# Redesigning a nanobody against Halobacteriovoraceae UmuD

The target is the SOS mutagenesis protein UmuD from Halobacteriovoraceae.

Target sequence: MNIIQVFKPKFNEQQKGLPLYCGELSCGLFGISDDFVESYLSLDELFMRNRESTFFVRASGDSMLPEIKNGDILIVDRSYKVLDQSIVAVFHNGNPLCKKFLQRENHILLRSLNKKYSDIQICDDDELQVFGVVIGVARDFRK

Starting nanobody, numbered sequentially rather than by an antibody scheme: EVQLVESGGGVVQPGGSLRLSCVASRITRSAGLMAWYRQTPGNQRDWLATILAEDFTFYADSVKGRFTVSRDNAKNTVYLQMNSLRPEDTALYYCRDVNREYWGQGTLVTVSS

Here is the predicted structure of the unmutated complex.
Amino acid sequence: MNIIQVFKPKFNEQQKGLPLYCGELSCGLFGISDDFVESYLSLDELFMRNRESTFFVRASGDSMLPEIKNGDILIVDRSYKVLDQSIVAVFHNGNPLCKKFLQRENHILLRSLNKKYSDIQICDDDELQVFGVVIGVARDFRK
Amino acid sequence: EVQLVESGGGVVQPGGSLRLSCVASRITRSAGLMAWYRQTPGNQRDWLATILAEDFTFYADSVKGRFTVSRDNAKNTVYLQMNSLRPEDTALYYCRDVNREYWGQGTLVTVSS
């Protein structure tokens, strides 16, 4: 999956966030009120451990299907340690990619979640630089 | 269409410096991932440096500490400052608009002893 745009988040520290309602919303349920508010939430507070380390990136392609779709906004944090199974944004020989990071005894693999795509084994001659760990996805369903 | 024009190449002695420029001929709407590569005859292009829209930079190990990538968004220009040049830096240098897969024609750098 290619990364086609990178954004630095814009923060407004004075915003309160939006209500987080208790329980699950079910189809056909109407009349949700403030009486059901569990707390207040900003997506910034939910995902951002450190504003300076957080970036938004736009994903392109289908190699991380079904979990990440073309046009998704990935929330990337550079402060997280990369672990086995982490979803990462990387530069591989200058190409910005989103892949699953697989640590093996003697090598690193970059794996697409879409099984139609082959693993990339990182060789000694490769330039691999981890941009950061993907910690979340935002998807806009509107046209 | 975006067209990329590299300039600033030339002949320099080892230990010298050069500054390459890459001018986009049209304003792009993308904050744009811009990168520098180089190529020697018979070899694939090697990645050197990438700059993100917010002046966030990444470097190949072979040039880290010697090369600096920067940009001037008002001029649609990306720069590569090359210091402490070595004979192995002799190559044709390209800039790339990574998202659009467009390459310039390159500028030749020769480091001769």

None of these binders has been made or assayed, so every structure and binding outcome is a computed prediction.

## Step 1: asparagine 99 to valine

Changing asparagine 99 to valine in CDR3 seems to do little for predicted binding. Valine still packs against target Ile4 but cannot make asparagine's hydrogen bond to that residue's backbone, so the bond appears dispensable. The starting design remains the incumbent, the best so far.

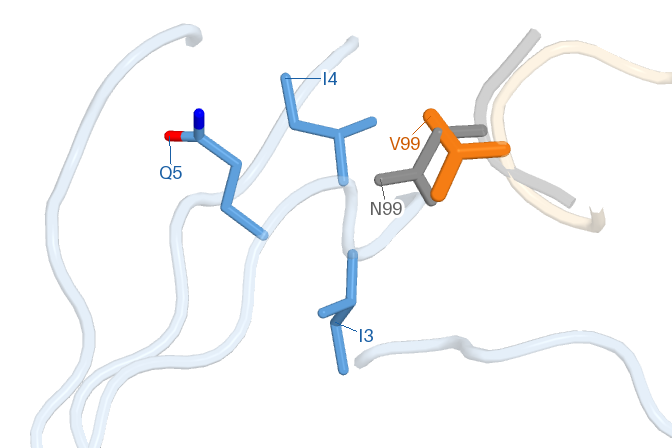
Asparagine 99 to valine beside target Ile3, Ile4 and Gln5, with the old side chain gray, the new one orange and target residues blue. Each close-up shows one of several predicted models, with close polar atoms joined by dashes; the description keeps to bonds found in a majority of the models.

## Step 2: glutamate 54 to arginine

With glutamate 54 changed to arginine in CDR2, predicted association is disfavored relative to the incumbent. Glutamate lies against target Lys8, and the variant has no reliable docked position. Placing a positive charge beside lysine may be the cause. Glutamate stays.

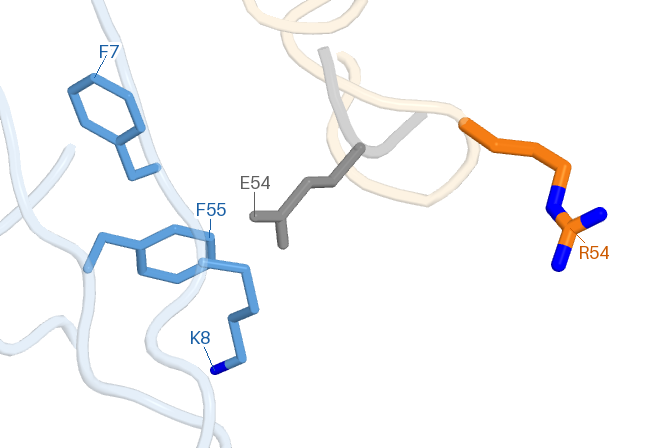
Glutamate 54 to arginine, overlaid on the earlier pose near target Phe7, Lys8 and Phe55.

## Step 3: asparagine 99 to serine

Changing asparagine 99 to serine is predicted to benefit binding. Serine keeps the hydrogen bond to the target's Ile4 backbone while giving up the packing. Binder Ala31 gains a backbone-to-backbone bond with target Val6, and binder Leu33 reaches target Gln5. The smaller side chain may let CDR1 settle against this strand. This becomes the incumbent.

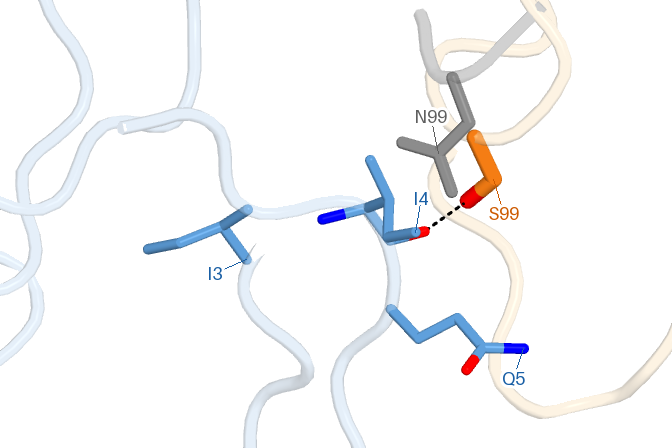
Asparagine 99 to serine beside target Ile3, Ile4 and Gln5.

## Step 4: leucine 33 to isoleucine, phenylalanine 56 to histidine

The model suggests that leucine 33 to isoleucine with phenylalanine 56 to histidine has little effect on recognition. In CDR1, isoleucine keeps target Val6 and Pro96 and trades Gln5 and Phe91 for Ile3 and Ile4. In CDR2, the more polar histidine leaves target Phe55 and only grazes Arg78. A gain and a loss could be canceling. Neither change is kept.

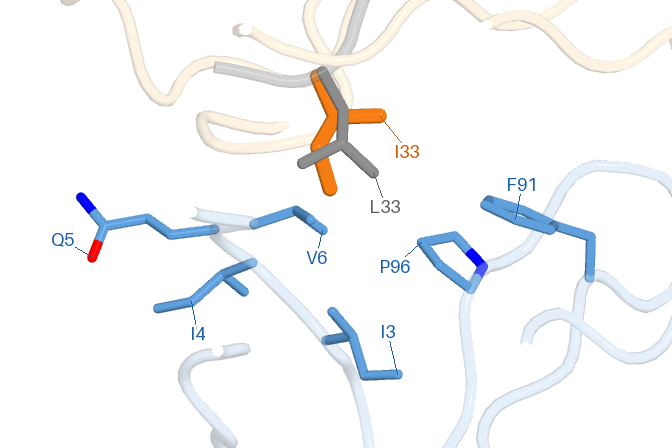
Leucine 33 to isoleucine among target Ile3, Ile4, Val6, Phe91 and Pro96.

## Step 5: alanine 31 to proline, tyrosine 59 to asparagine

Predicted binding after alanine 31 to proline and tyrosine 59 to asparagine: about unchanged. Proline, which has no amide hydrogen, loses alanine's backbone bond to target Val6 and its packing on Phe7. Position 59 still bonds to target Gln129 through its backbone, and binder Tyr37 gains a bond to the target's Asn93 backbone, perhaps compensating. The incumbent stands.

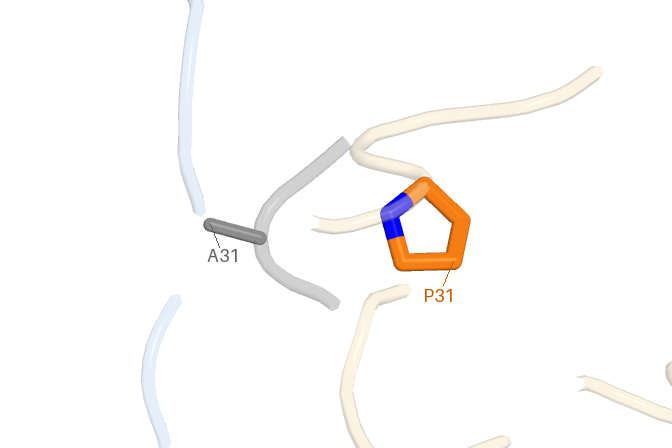
Alanine 31 to proline, with the old binder overlaid on the new pose and no target residue near enough to draw.

## Step 6: phenylalanine 58 to serine, serine 99 to leucine

Together, phenylalanine 58 to serine and serine 99 to leucine seem to hurt predicted binding badly. No dependable pose emerges. Serine removes a ring from target Phe91 and Phe131, while leucine replaces the hydrogen bond at target Ile4 with bulk. Either could be responsible, and both are dropped.

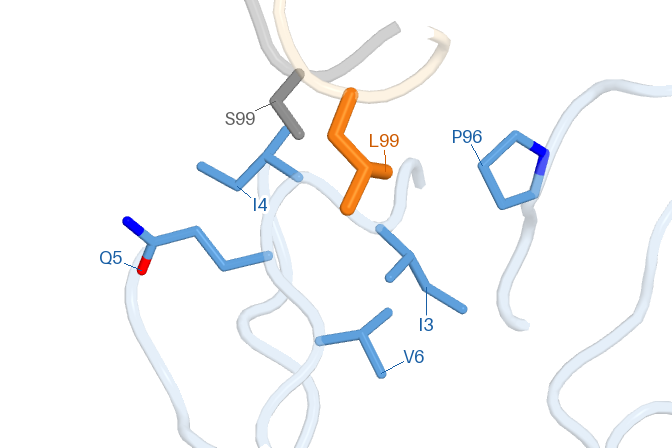
Serine 99 to leucine near target Ile4, Gln5, Val6 and Pro96.

## Step 7: alanine 31 to leucine, arginine 96 to threonine

For the binder carrying alanine 31 to leucine and arginine 96 to threonine, modelled association is strongly disfavored. The complex cannot be placed with confidence. Leucine may crowd target Val6 and Phe7, and threonine is probably too short for arginine's hydrogen bond to target Asn95. The incumbent holds.

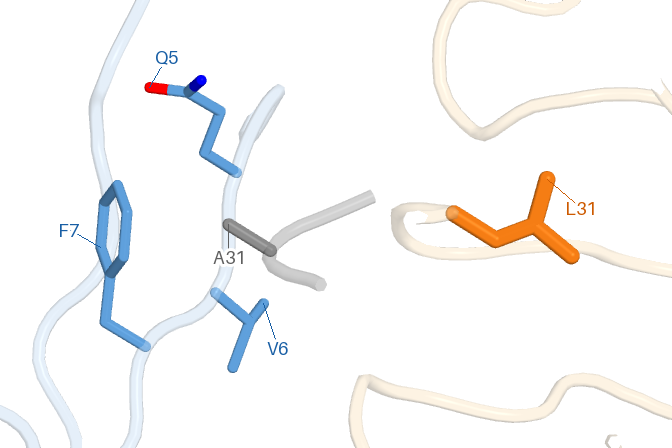
Alanine 31 to leucine, overlaid on the earlier pose near target Gln5, Val6 and Phe7.

## Step 8: leucine 52 to phenylalanine, phenylalanine 58 to proline

Leucine 52 to phenylalanine with phenylalanine 58 to proline is predicted to be roughly neutral for binding. The new ring adds target Ile3 and Pro96 to leucine's partners, Val6, Phe91 and Phe131. Proline keeps target Phe91 but loses Phe131. The binder shifts and releases target Lys8 and Phe55, so hydrophobic contact seems merely redistributed. Neither change is kept.

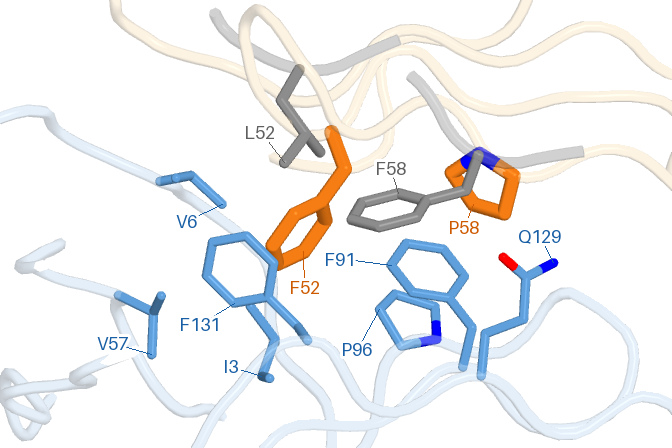
Leucine 52 to phenylalanine and phenylalanine 58 to proline near target Val6, Phe91, Pro96 and Phe131.

## Step 9: glycine 32 to asparagine, leucine 33 to isoleucine

The model suggests that glycine 32 to asparagine with leucine 33 to isoleucine enhances recognition. Asparagine brushes target Gln5, where glycine had no lasting contact. Isoleucine repeats the exchange seen in step 4, favoring target Ile3 and Ile4. Replacing flexible glycine might steady CDR1, but neither change is tested alone. Both enter the incumbent.

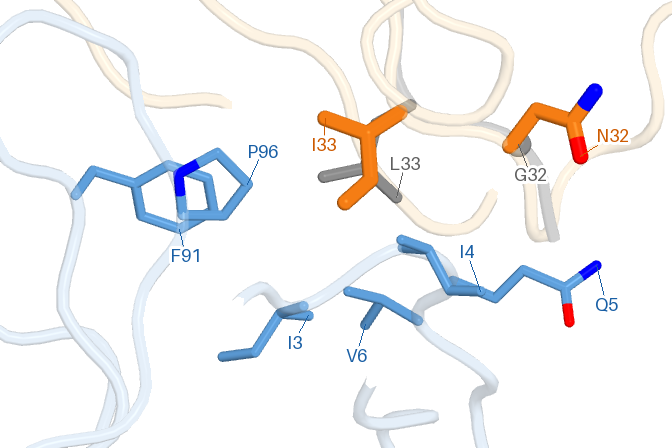
Glycine 32 to asparagine and leucine 33 to isoleucine near target Ile3, Ile4, Gln5, Val6 and Pro96.

## Step 10: isoleucine 33 to serine

Predicted binding after isoleucine 33 to serine: sharply reduced. Isoleucine covers target Ile3, Ile4, Val6 and Pro96, and with serine no convincing pose remains. A small polar side chain presumably leaves this nonpolar patch unfilled. Isoleucine stays.

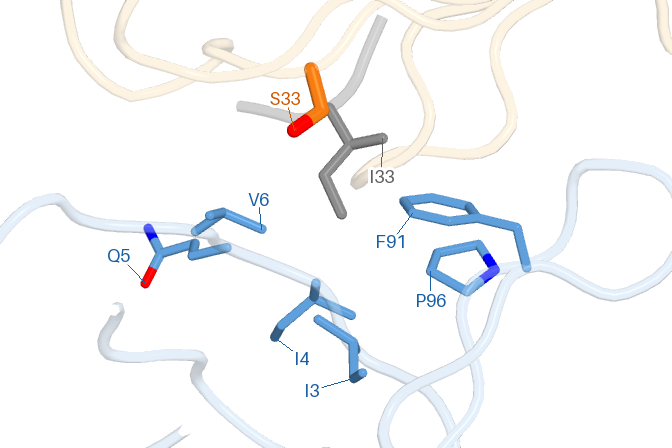
Isoleucine 33 to serine near target Ile3, Ile4, Val6 and Pro96.

## Step 11: changes at positions 33, 52, 53 and 56

Isoleucine 33 to valine, leucine 52 to asparagine, alanine 53 to arginine and phenylalanine 56 to isoleucine together seem very harmful to predicted binding. The pose becomes uncertain. Valine shortens a hydrophobic anchor, asparagine brings polarity to target Val6, Phe91 and Phe131, arginine may approach target Lys8, and isoleucine removes a ring from target Arg78 and Phe131. Blame cannot be assigned, and the set is discarded.

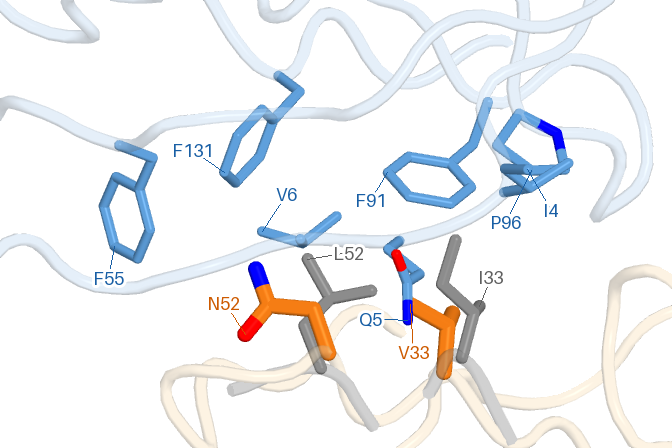
Isoleucine 33 to valine and leucine 52 to asparagine, overlaid on the earlier pose near target Val6, Phe91, Pro96 and Phe131.

## Step 12: phenylalanine 56 to isoleucine, phenylalanine 58 to leucine

With phenylalanine 56 to isoleucine and phenylalanine 58 to leucine, predicted association is favored over the incumbent. Isoleucine keeps target Phe131 and exchanges Arg78 for Phe55, a natural hydrophobic partner. Leucine holds target Phe91 but releases Gln129 and Phe131. The contacts do not clearly explain the gain, though neither ring appears essential. Both changes carry forward.

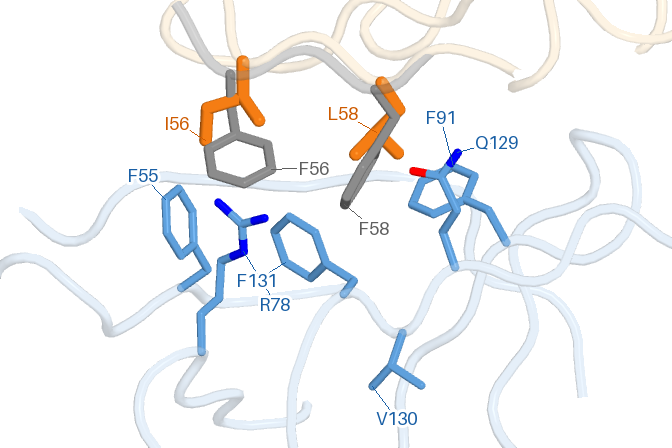
Phenylalanine 56 to isoleucine and phenylalanine 58 to leucine near target Phe55, Arg78, Phe91 and Phe131.

## Step 13: changes at positions 32, 53, 54 and 58

Combining asparagine 32 to threonine, alanine 53 to tryptophan, glutamate 54 to tryptophan and leucine 58 to valine is predicted to be detrimental to binding. In the incumbent, Asn32 now packs on target Gln5 and Val6 and bonds to the latter's backbone; threonine loses all of this. Binder Trp53 moves from target Val6 to Phe7 and Lys8, while binder Trp54 loses Lys8 and finds no partner. Valine keeps target Phe91 and adds Gln129, but the framework stops packing on target Glu127. These losses may outweigh the additions, and nothing is kept.

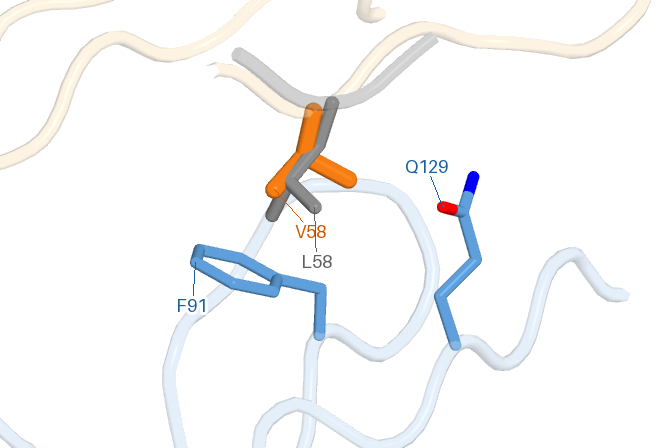
Leucine 58 to valine beside target Phe91 and Gln129.

## Step 14: changes at positions 52, 53, 58 and 98

The model suggests that leucine 52 to valine, alanine 53 to valine, leucine 58 to phenylalanine and valine 98 to alanine jointly enhance recognition. Binder Val52 adds target Val6 to Phe91 and Phe131, and the restored ring regains target Gln129 and Phe131. Binder positions 53 and 98 stay on target Val6 and Pro96, respectively. Binder Ile33 and Thr50 also reach target Phe91. Fuller hydrophobic packing plausibly outweighs losing the Lys8 contact and the Ile4 hydrogen bond on the target. All four enter the incumbent.

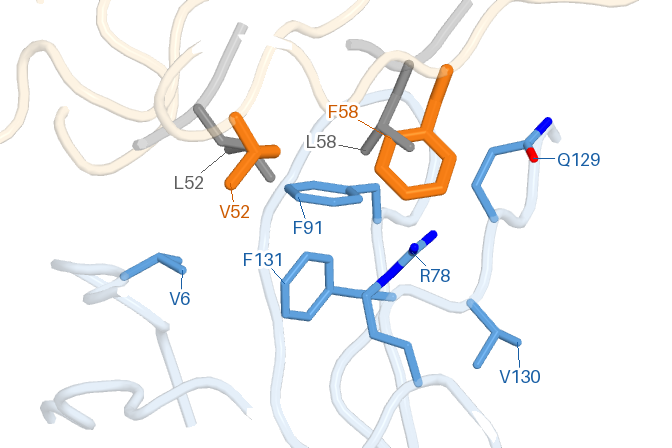
Leucine 52 to valine and leucine 58 to phenylalanine near target Val6, Phe91, Gln129 and Phe131.

## Step 15: changes at positions 29, 52, 56 and 59

Predicted binding after arginine 29 to tyrosine, valine 52 to leucine, isoleucine 56 to tyrosine and tyrosine 59 to histidine: reduced. Position 29 loses its faint contact with target Ile4 and Gln5, while position 52 keeps its partners. Binder Tyr56 gains a hydrogen bond to target Arg78 but leaves Phe131. Histidine loses the backbone bond to target Gln129, and binder Ile33 leaves target Phe91. The new bond apparently cannot offset these losses. The incumbent stands.

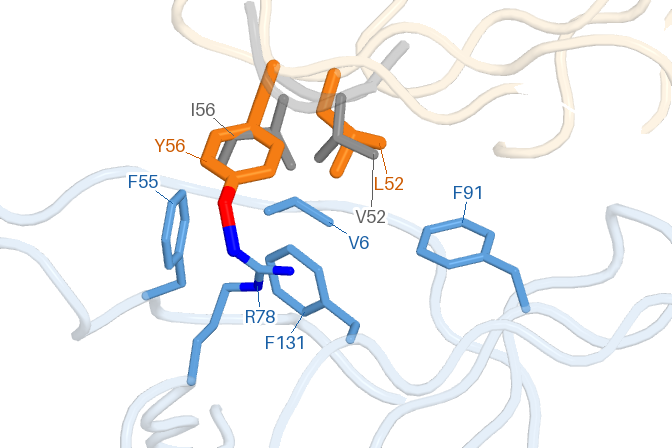
Valine 52 to leucine and isoleucine 56 to tyrosine near target Val6, Phe55, Arg78, Phe91 and Phe131.

## Step 16: arginine 29 to serine

Changing arginine 29 to serine seems to make little difference to predicted binding. Arginine only skims target Ile4 and Gln5, and serine has no consistent contact, suggesting a peripheral position. Arginine stays.

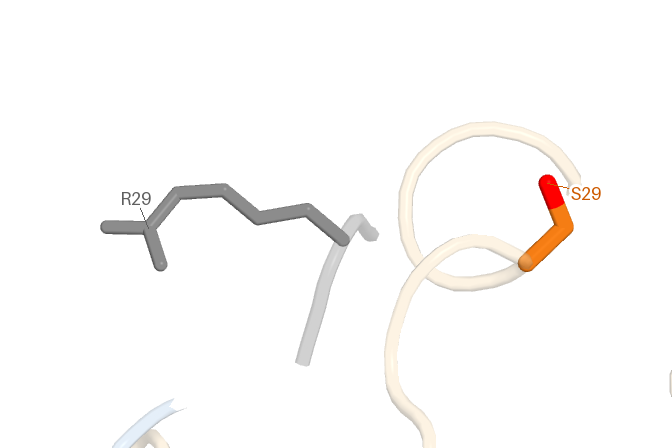
Arginine 29 to serine, with the old binder overlaid on the new pose and no target residue close enough to show.

## Step 17: alanine 31 to asparagine

With alanine 31 changed to asparagine, predicted association is on par with the incumbent. Alanine no longer touches the target steadily, and asparagine's light contact with target Gln5, Val6 and Phe7 seems too slight to matter. Alanine stays.

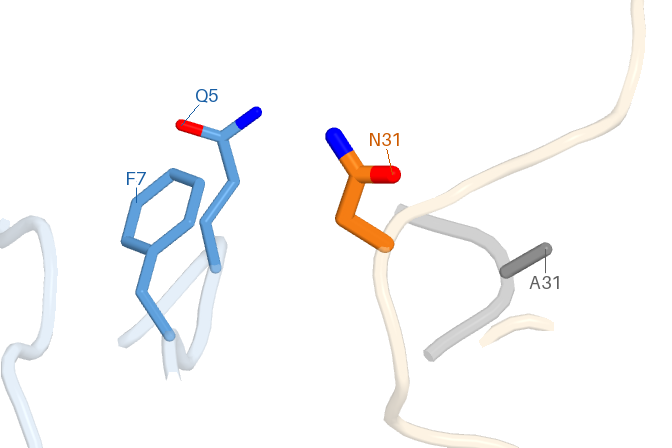
Alanine 31 to asparagine, with the old binder overlaid on the new pose near target Gln5 and Phe7.

## What the predictions favor

The best design comes from step 14. It is predicted to bind far better than the start, with moderate confidence in its interface, and differs by Asn32, Ile33, Val52, Val53, Ile56, Ala98 and Ser99.

Final sequence: EVQLVESGGGVVQPGGSLRLSCVASRITRSANIMAWYRQTPGNQRDWLATIVVEDITFYADSVKGRFTVSRDNAKNTVYLQMNSLRPEDTALYYCRDASREYWGQGTLVTVSS

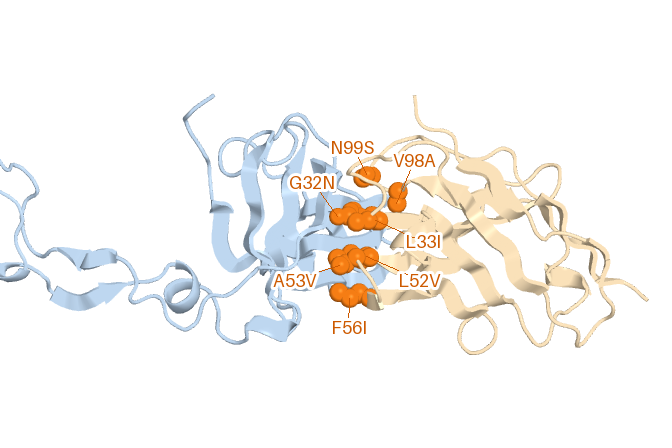
The final complex, with the target pale blue, the binder pale orange and side chains that differ from the start as orange spheres.

The predictions favor hydrophobic coverage of target Val6, Phe91 and Phe131, extending to Phe55 and Pro96. Branched aliphatic side chains at binder positions 33, 52, 53 and 56 supply it, with phenylalanine or leucine at 58 and alanine or valine at 98. Position 33 has the clearest need for nonpolar bulk.

Around this core, the favored binder has a small serine at 99 beside target Ile4. Its Asn32, Tyr37, Tyr59 and Arg96 hydrogen-bond to target Val6, Asn93, Gln129 and Asn95, respectively, and its Trp47 rests against the target's Asn93 and Gly94 loop. Their individual contributions are untested.

The predictions argue against serine at binder position 33 and arginine at 54, near target Lys8. Less certainly, since these come in combinations, they also disfavor polar side chains at binder positions 52 and 58, tryptophans at 53 and 54, leucine at 31 or 99, and shortening Arg96.